The target is a DUF1330 domain-containing protein from Actinobacillus ureae, possibly a single domain of it: MPIHLRIIFIKSFYGVVKMKKSLAVILLGITAFAQAESVKPAYVIGETEVLDIDKLQPYRTKMPETLKPYGGRFLARGAEPIMVEGQASKWRVVIIGFDNLALAKEWYGSVAYSAIRPIRQSSTNSRVMIVEGLPAETK

The starting binder is a nanobody (VHH): QVQLQESGGGLVQPGGSLRLSCAASGSTSSIFVMGWYRQAPGKQRELVAAIDTKGTTAYADSVKGRFTISRDNAKNTVYLQMNSLKPEDTAVYYCTAIGGIGGRPYWGQGTQVTVSS

Modelled complex:
């Protein structure tokens, strides 16, 4: 009877509750291993043509505050892209980094961001996407 | 499709109170955030307050401490309690309903609030 099999029986709903009893450290190994492999950053990428800069201004002022609870950070904020191939348009690129996909989704769906999102949607033509990145490589 | 119906606007003296209501109908299962914007004559529409299905709120700085947003999820209805009203609060108040990922906002017809002595 393999008590310490790490694969089959010791899922999270048992280990957390009963770790005070002298059993059974195997769940810790599984969760630590899974966590190390699954940490991937996420990126929110916005492609924006500004239609009405004055109407957009309240969004520009408030939007950075909405990122803070989720650890969102600007990696690019509307700098004019250098077009190296393909058709150009009057659009800018915003890139926001998050520590993981869940945080990026939680930010986008937060009440604070959702409440101001209509301002961007009515003052720009834009596409907004969330892309999961690769974890840091290990050798 | 979502339809929004506002009620509760009117004329009130400075320092008075009003309570706005907005009921959502139609395809309401996709609504995540409901809220209020307002528009005074000659001005752009501005956020007043918003609330999600969990009761988390956001307010404009100009109304914090005076206005309270609340929600009855069973009725898909949002309320705005407006206290200590000022002439600067005079505007048409629009209800909005915002879907989750990528959803465009739905807007009500608006209800007039006038604060005048």
């Amino acid at each position: 009877m393999p008590i310490h099999l790490r694969i089959i029986f010791i899922k999270s709903f048992y280990g957390v509750v009963k770790m005070k009893k002298s059993l059974a450290v195997i769940l810790l190994g599984i969760t630590a291993f899974a966590q190390a492999e699954s940490v991937k950053p996420a990126y929110v990428i916005g492609e924006t043509e500004v239609l009405d800069i004055d109407k957009l201004q309240p969004y520009r002022t408030k939007m950075p505050e909405t990122l803070k609870p989720y650890g969102g950070r600007f990696l690019a904020r509307g700098a004019e892209p250098i077009m190296v191939e393909g058709q150009a348009s009057k659009w800018r690129v915003v890139i926001i980094g998050f520590d993981n996909l869940a945080l990026a989704k939680e930010w986008y769906g937060s009440v604070a961001y959702s409440a101001i999102r209509p301002i961007r949607q009515s003052s720009t033509n834009s596409r907004v996407m969330i892309v999961e990145g690769l974890p840091a490589e290990t050798k | 499709q979502v339809q929004l119906q506002e009620s509760g606007g009117g004329l009130v003296q400075p320092g008075g109170s009003l309570r706005l209501s907005c009921a959502a109908s139609g395809s309401t299962s996709s609504i995540f955030v409901m809220g209020w914007y307002r528009q005074a004559p000659g001005k752009q529409r501005e956020l007043v307050a918003a609330i999600d299905t969990k009761g988390t709120t956001a307010y404009a700085d100009s109304v914090k401490g005076r206005f309270t947003i609340s929600r009855d999820n069973a009725k898909n209805t949002v309320y705005l309690q407006m206290n200590s009203l000022k002439p600067e609060d005079t505007a048409v108040y629009y209800c909005t309903a915002i879907g989750g990922i990528g959803g465009r906002p739905y807007w009500g017809q608006g209800t007039q609030v006038t604060v005048s002595s």

Residues are numbered sequentially along each chain, without an antibody numbering scheme. Every structure and every effect on binding described here is a computational prediction, and none is measured.

The site is a helical surface formed mainly by target residues Y108 to Q121. In the starting model, binder CDR1 and CDR2 lie against target G109, V111, S114 and A115. Framework residues reach target A115, I119 and, farther off, K55. CDR3 packs against target P118 and makes backbone hydrogen bonds to target Y108 and R117. Each trial edits the binder and is compared with the current lead, initially the starting design.

## Trial 1: G102->I

G102, in CDR3, hydrogen-bonds through its backbone to target Y108. With G102->I, the design ranks far worse, and the model cannot place it reliably. Glycine adopts backbone angles that a branched residue resists, so the loop may lose the shape it needs.

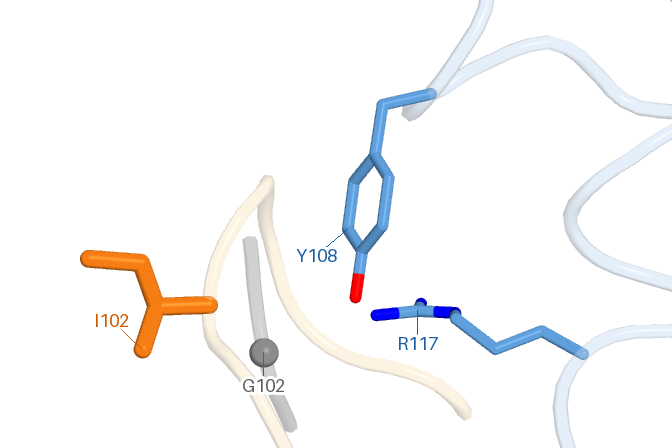
Binder edit G102->I near target Y108 and R117, with the old side chain gray, the new one orange and target residues blue. Here and below, any dashes link polar atoms that lie close in one sampled model; some don't hold up in repeat predictions, and the text doesn't count them.

## Trial 2: D52->G

D52->G removes a CDR2 side chain that rests against target V111. The variant ranks far worse and has no dependable binding pose. The aspartate may support the CDR2 turn as well as touch the target.

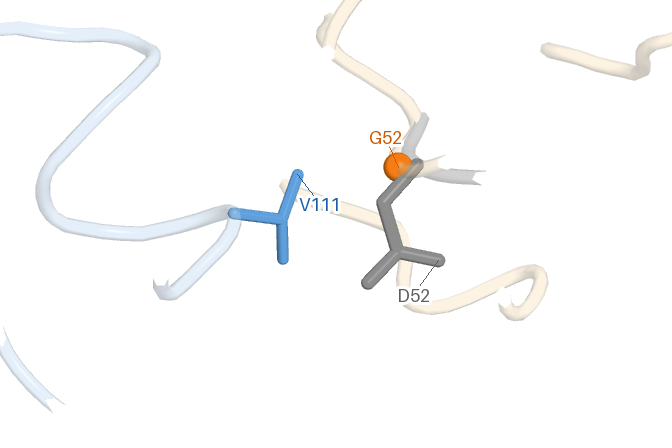
D52->G beside target V111, with the variant overlaid on the earlier pose.

## Trial 3: D52->Y

D52->Y puts an aromatic ring in place of the same aspartate against target V111. This also ranks far worse, and its position on the target is uncertain. Since both removal and enlargement are unfavorable, the position probably needs something close to aspartate in size or polarity.

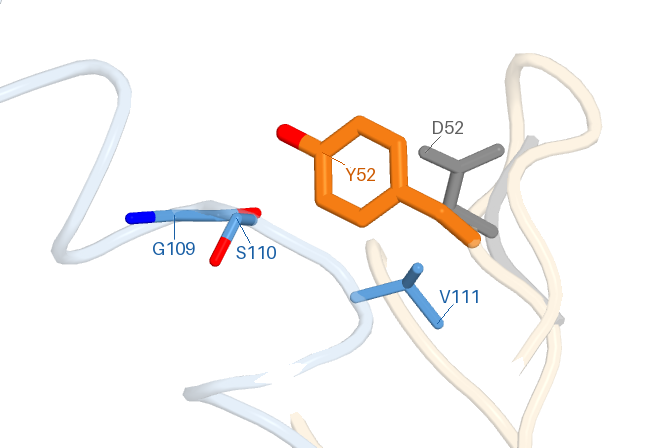
D52->Y overlaid on the earlier pose, with target G109, S110 and V111.

## Trial 4: S29->F

S29->F changes a CDR1 residue that has no consistent contact with the target. The design ranks better and becomes the current lead. F29 stays off the target too. Elsewhere, the binder's G103 backbone gains a hydrogen bond to target Q121, while binder V33 loses its contact with target V111. No contact at position 29 explains the gain, though an indirect effect on CDR1 shape is possible.

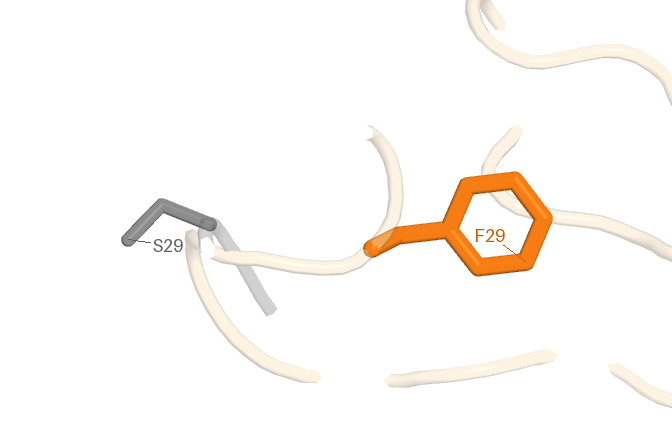
S29->F with the old binder overlaid on the new pose and no target residue near enough to draw.

## Trial 5: G99->L

The backbone of G99, in CDR3, hydrogen-bonds to target R117. G99->L ranks far worse, leaving the docking unresolved. Leucine narrows the backbone's options, which may not suit the loop with its present neighbors.

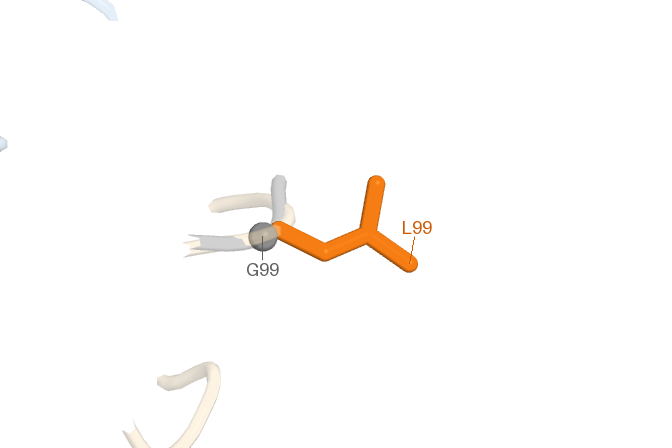
G99->L overlaid on the earlier pose, with no target residue close enough to show.

## Trial 6: F32->H

F32, in CDR1, touches target G109 in the starting design but has no stable contact in the current lead. F32->H ranks better and is carried forward. H32 hydrogen-bonds to the backbone of target G109. Binder V33 regains target V111, while binder D52 loosens from V111 and binder I98 from target S114. Histidine keeps a flat ring but adds polar nitrogens, which likely suits the exposed backbone around a target glycine.

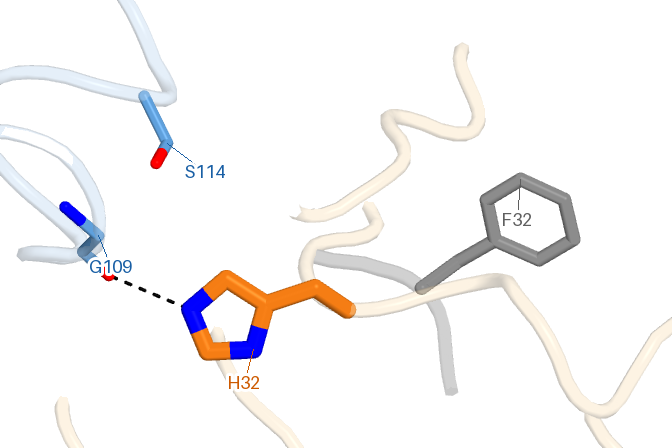
F32->H with target G109 and S114.

## Trial 7: D52->N/T56->N/G99->L/G100->R

In CDR2, D52 now only grazes target V111, while T56 packs against it. In CDR3, G99 bonds to target R117, and G100 lies at the fringe of target Y108 and R117. Together the four edits rank worse.

N52 takes up the V111 contact as N56 eases away, and neither L99 nor R100 holds on to the target. Binder I101 settles against target Y108 and G109, but binder V33 loses target V111, I98 loses target P118 and G102 loses its bond to target Y108. Binder K64 also approaches the like-charged target K62. The loss of CDR3 anchors may account for the decline, although no single edit can be blamed.

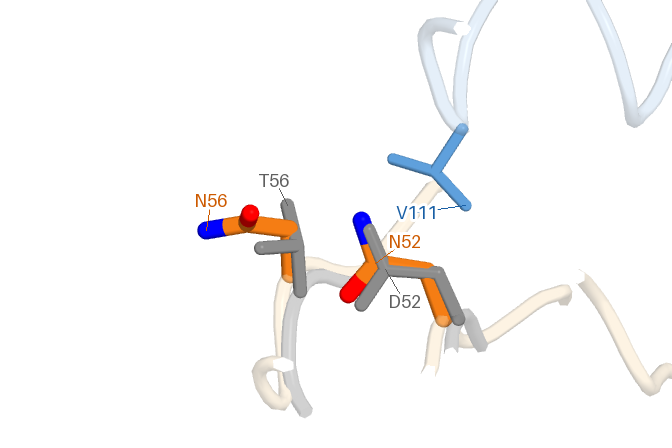
T56->N and D52->N around target V111.

## Trial 8: G102->E

In the current lead, the G102 backbone bonds to both target Y108 and Q121. G102->E ranks far worse. E102 merely brushes target Y108 and R117, and neighboring binder G103 loses its bond to target Q121. No salt bridge forms despite the nearby arginine. As with isoleucine, a side chain here seems to interfere with the backbone's close approach.

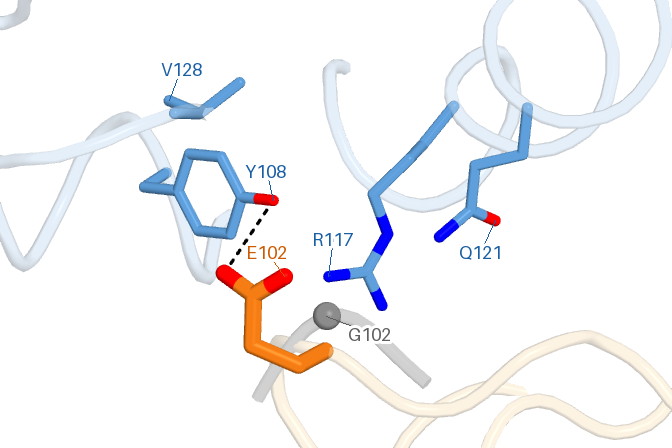
G102->E among target Y108, R117, Q121 and V128.

## Trial 9: H32->F/D52->N/T56->F/R104->E

H32 bonds to the target G109 backbone, and D52 and T56 touch target V111, the former only lightly. R104, in CDR3, packs against target Q121 and bonds to its backbone. The combination ranks far worse, with no trustworthy pose. It undoes the favorable histidine, adds bulk in CDR2 and reverses a charge in CDR3, and these effects cannot be separated.

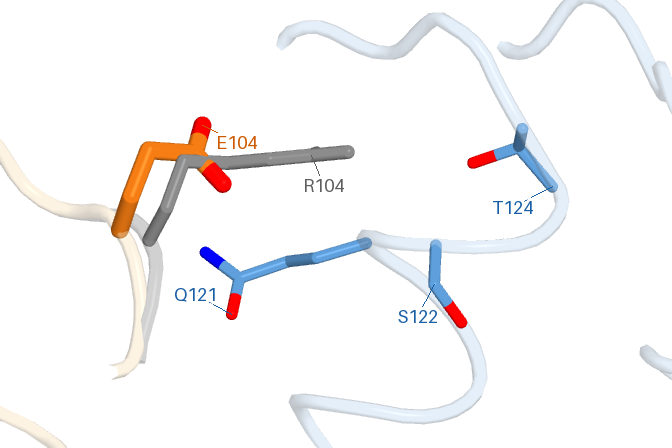
R104->E overlaid on the earlier pose, near target Q121, S122 and T124.

## Trial 10: V33->A/T57->S/G102->A/G103->R

V33, in CDR1, packs against target V111 and S114, and T57, in CDR2, skims V111. The CDR3 backbone bonds to target Y108 and Q121 at G102, and to target R117 and Q121 at G103. This set ranks far worse, and the model finds no convincing placement. Replacing both glycines is a plausible cause given the earlier G102 edits, but trimming V33 could also contribute.

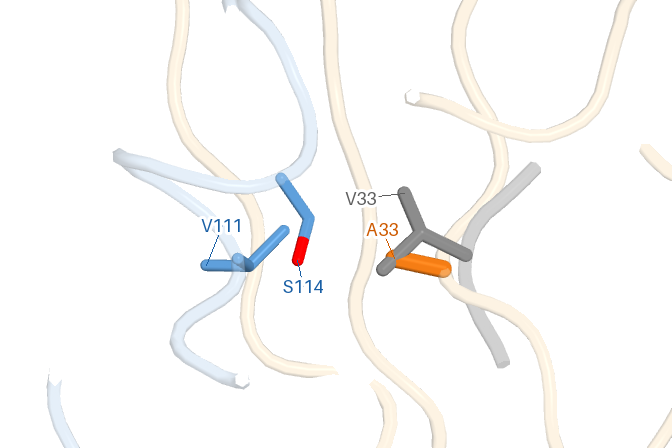
V33->A overlaid on the earlier pose, with target V111 and S114.

## Trial 11: T56->N/G99->L/I101->P/P105->A

T56 rests on target V111. In CDR3, G99 bonds to target R117, I101 lightly touches target Y108 and R117, and P105 packs against target P118. The variant ranks better, and all four edits enter the current lead.

N56 keeps the V111 contact, L99 keeps the backbone bond to R117, A105 still meets P118, and P101 just reaches Y108. Binder H32 adds a hydrogen bond to target S114, while binder D52 and A58 pack against target V111 and A112, respectively. Binder A50 leaves target A115, G102 loses its bond to target Y108, and R104 loses its bond to target Q121.

G99->L, unfavorable alone, is thus accommodated here. Moving the proline from position 105 to 101 may reshape CDR3 to accept it, but the gain belongs to the set as a whole.

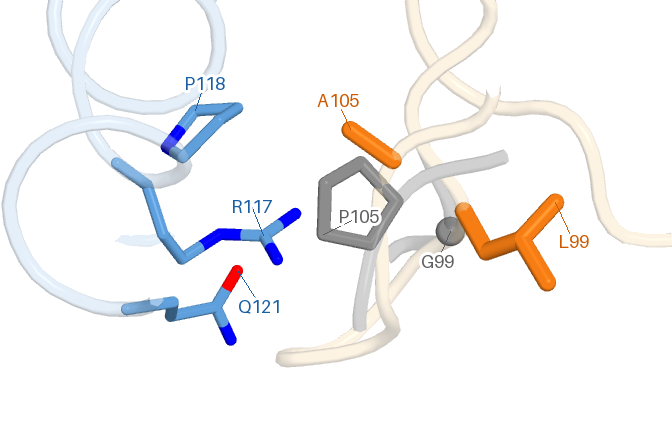
P105->A and G99->L with target R117, P118 and Q121.

## Trial 12: G102->I

G102->I is now applied to the edited CDR3, where the glycine backbone bonds to target Q121. Once more it ranks far worse. I102 loses that bond and makes only glancing contact with target Y108 and R117. Binder H32 loses its bond to target S114, Q44 its bond to the target D54 backbone, and A58 its contact with target A112. New packing by binder H32, A50 and I98 does not appear to compensate. The preference for glycine holds in both versions of the loop.

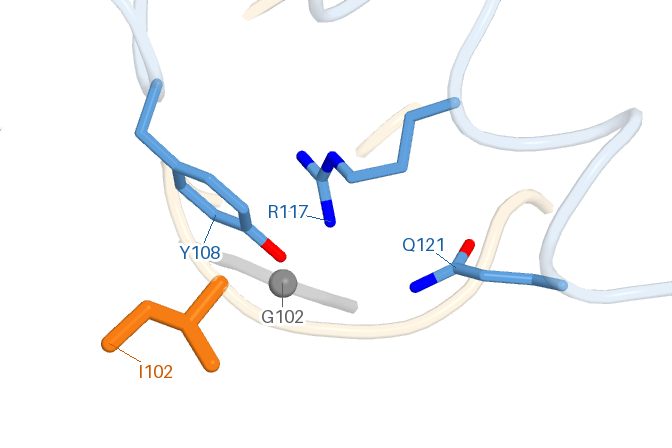
G102->I beside target Y108, R117 and Q121.

## Trial 13: D52->I

D52, again packed against target V111, receives the edit D52->I. The result ranks far worse and cannot be docked with confidence. Isoleucine might seem a natural partner for valine, but together with the glycine and tyrosine results, this suggests that the aspartate's compact, polar character matters more than hydrophobic contact.

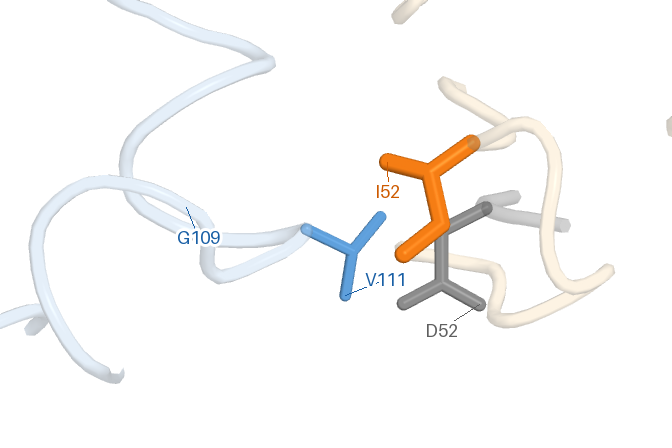
D52->I overlaid on the earlier pose, near target G109 and V111.

## Trial 14: N56->G/L99->I/G102->L/R104->K

N56 packs against target V111, the backbones of L99 and G102 bond to target R117 and Q121, respectively, and R104 lightly touches Q121. These edits rank far worse as a group.

L102 packs against target Y108, but both backbone bonds disappear, and G56 and K104 make only marginal contacts. Binder H32 trades its bond to target S114 for packing on target G109, and binder I98 picks up S114. Binder V33 and A58 lose target V111 and A112. The outcome fits the other G102 replacements, though the other three edits may share responsibility.

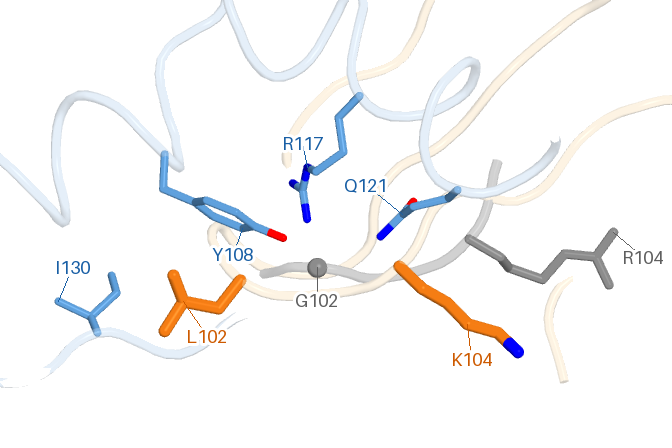
G102->L and R104->K with target Y108, R117, Q121 and I130.

## Trial 15: A105->M

A105->M lengthens the CDR3 side chain that meets target P118. The design ranks far worse. M105 still packs against P118, and the only contact lost is the bond from binder H32 to target S114, which hardly explains so large a drop. Proline and alanine both serve here, so a long side chain may nudge the binder out of position.

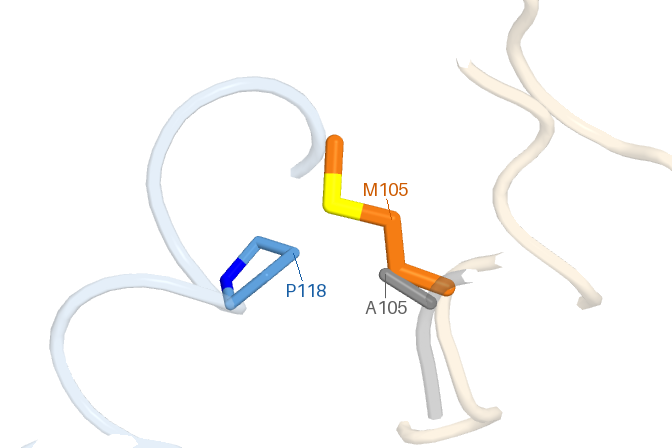
A105->M against target P118.

## Trial 16: I98->V

I98, at the base of CDR3, packs against target A115 and P118. Shortening it with I98->V ranks worse. V98 keeps P118 but contacts target S114 in place of A115. Binder H32, Q44 and A50 gain packing on target G109, P58 and A115, respectively, while binder A58 loses target A112 and G102 loses its bond to target Q121. Isoleucine's extra carbon probably helps set how the binder sits along the helix.

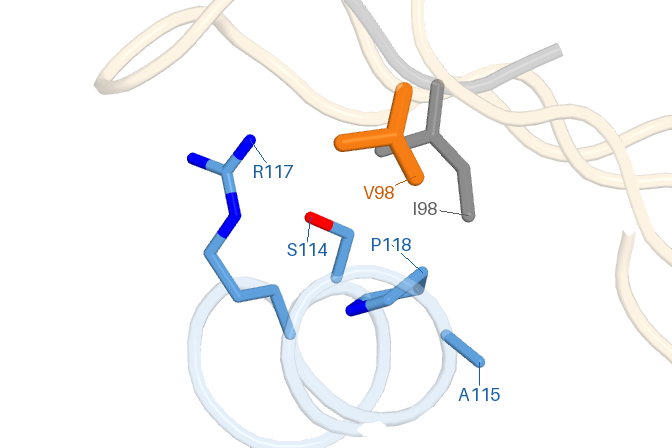
I98->V with target S114, A115, R117 and P118.

## The resulting design

The best design overall comes from trial 11 and carries S29->F/F32->H/T56->N/G99->L/I101->P/P105->A. It ranks far better than the starting design, and its interface is predicted with confidence.

Its sequence is: QVQLQESGGGLVQPGGSLRLSCAASGSTFSIHVMGWYRQAPGKQRELVAAIDTKGNTAYADSVKGRFTISRDNAKNTVYLQMNSLKPEDTAVYYCTAILGPGGRAYWGQGTQVTVSS

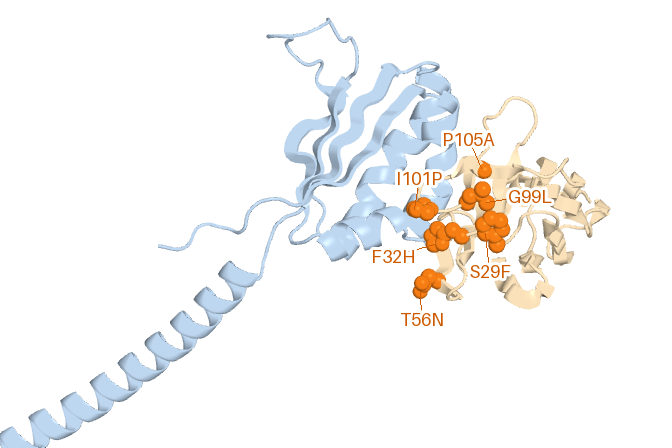
The final complex, with the target pale blue, the binder pale orange and side chains that differ from the start as orange spheres.

## What the predictions favor

The predictions favor close packing along the target helix, secured by hydrogen bonds that mostly involve backbone atoms. Target V111 is covered by binder V33, D52 and N56, and target A112 by binder A58. Target A115, P118 and I119 are met by binder Y37, L47, I98 and A105, with Y37 also bonding to the A115 backbone. Isoleucine is preferred to valine at binder position 98, and a compact side chain at 105.

Polar groups suit the edges of this patch. Binder H32 bonds to target G109 and S114, and binder Q44 to the target D54 backbone. Target R117 and Q121 engage the CDR3 backbone at L99, G102 and G103. Phenylalanine is favored over serine at binder position 29, although it makes no consistent contact.

The changes to avoid are any side chain at binder position 102, glycine or a large hydrophobic residue in place of binder D52, and a long side chain such as methionine at binder position 105. Leucine at binder position 99 is favored only in combination, alongside N56, P101 and A105.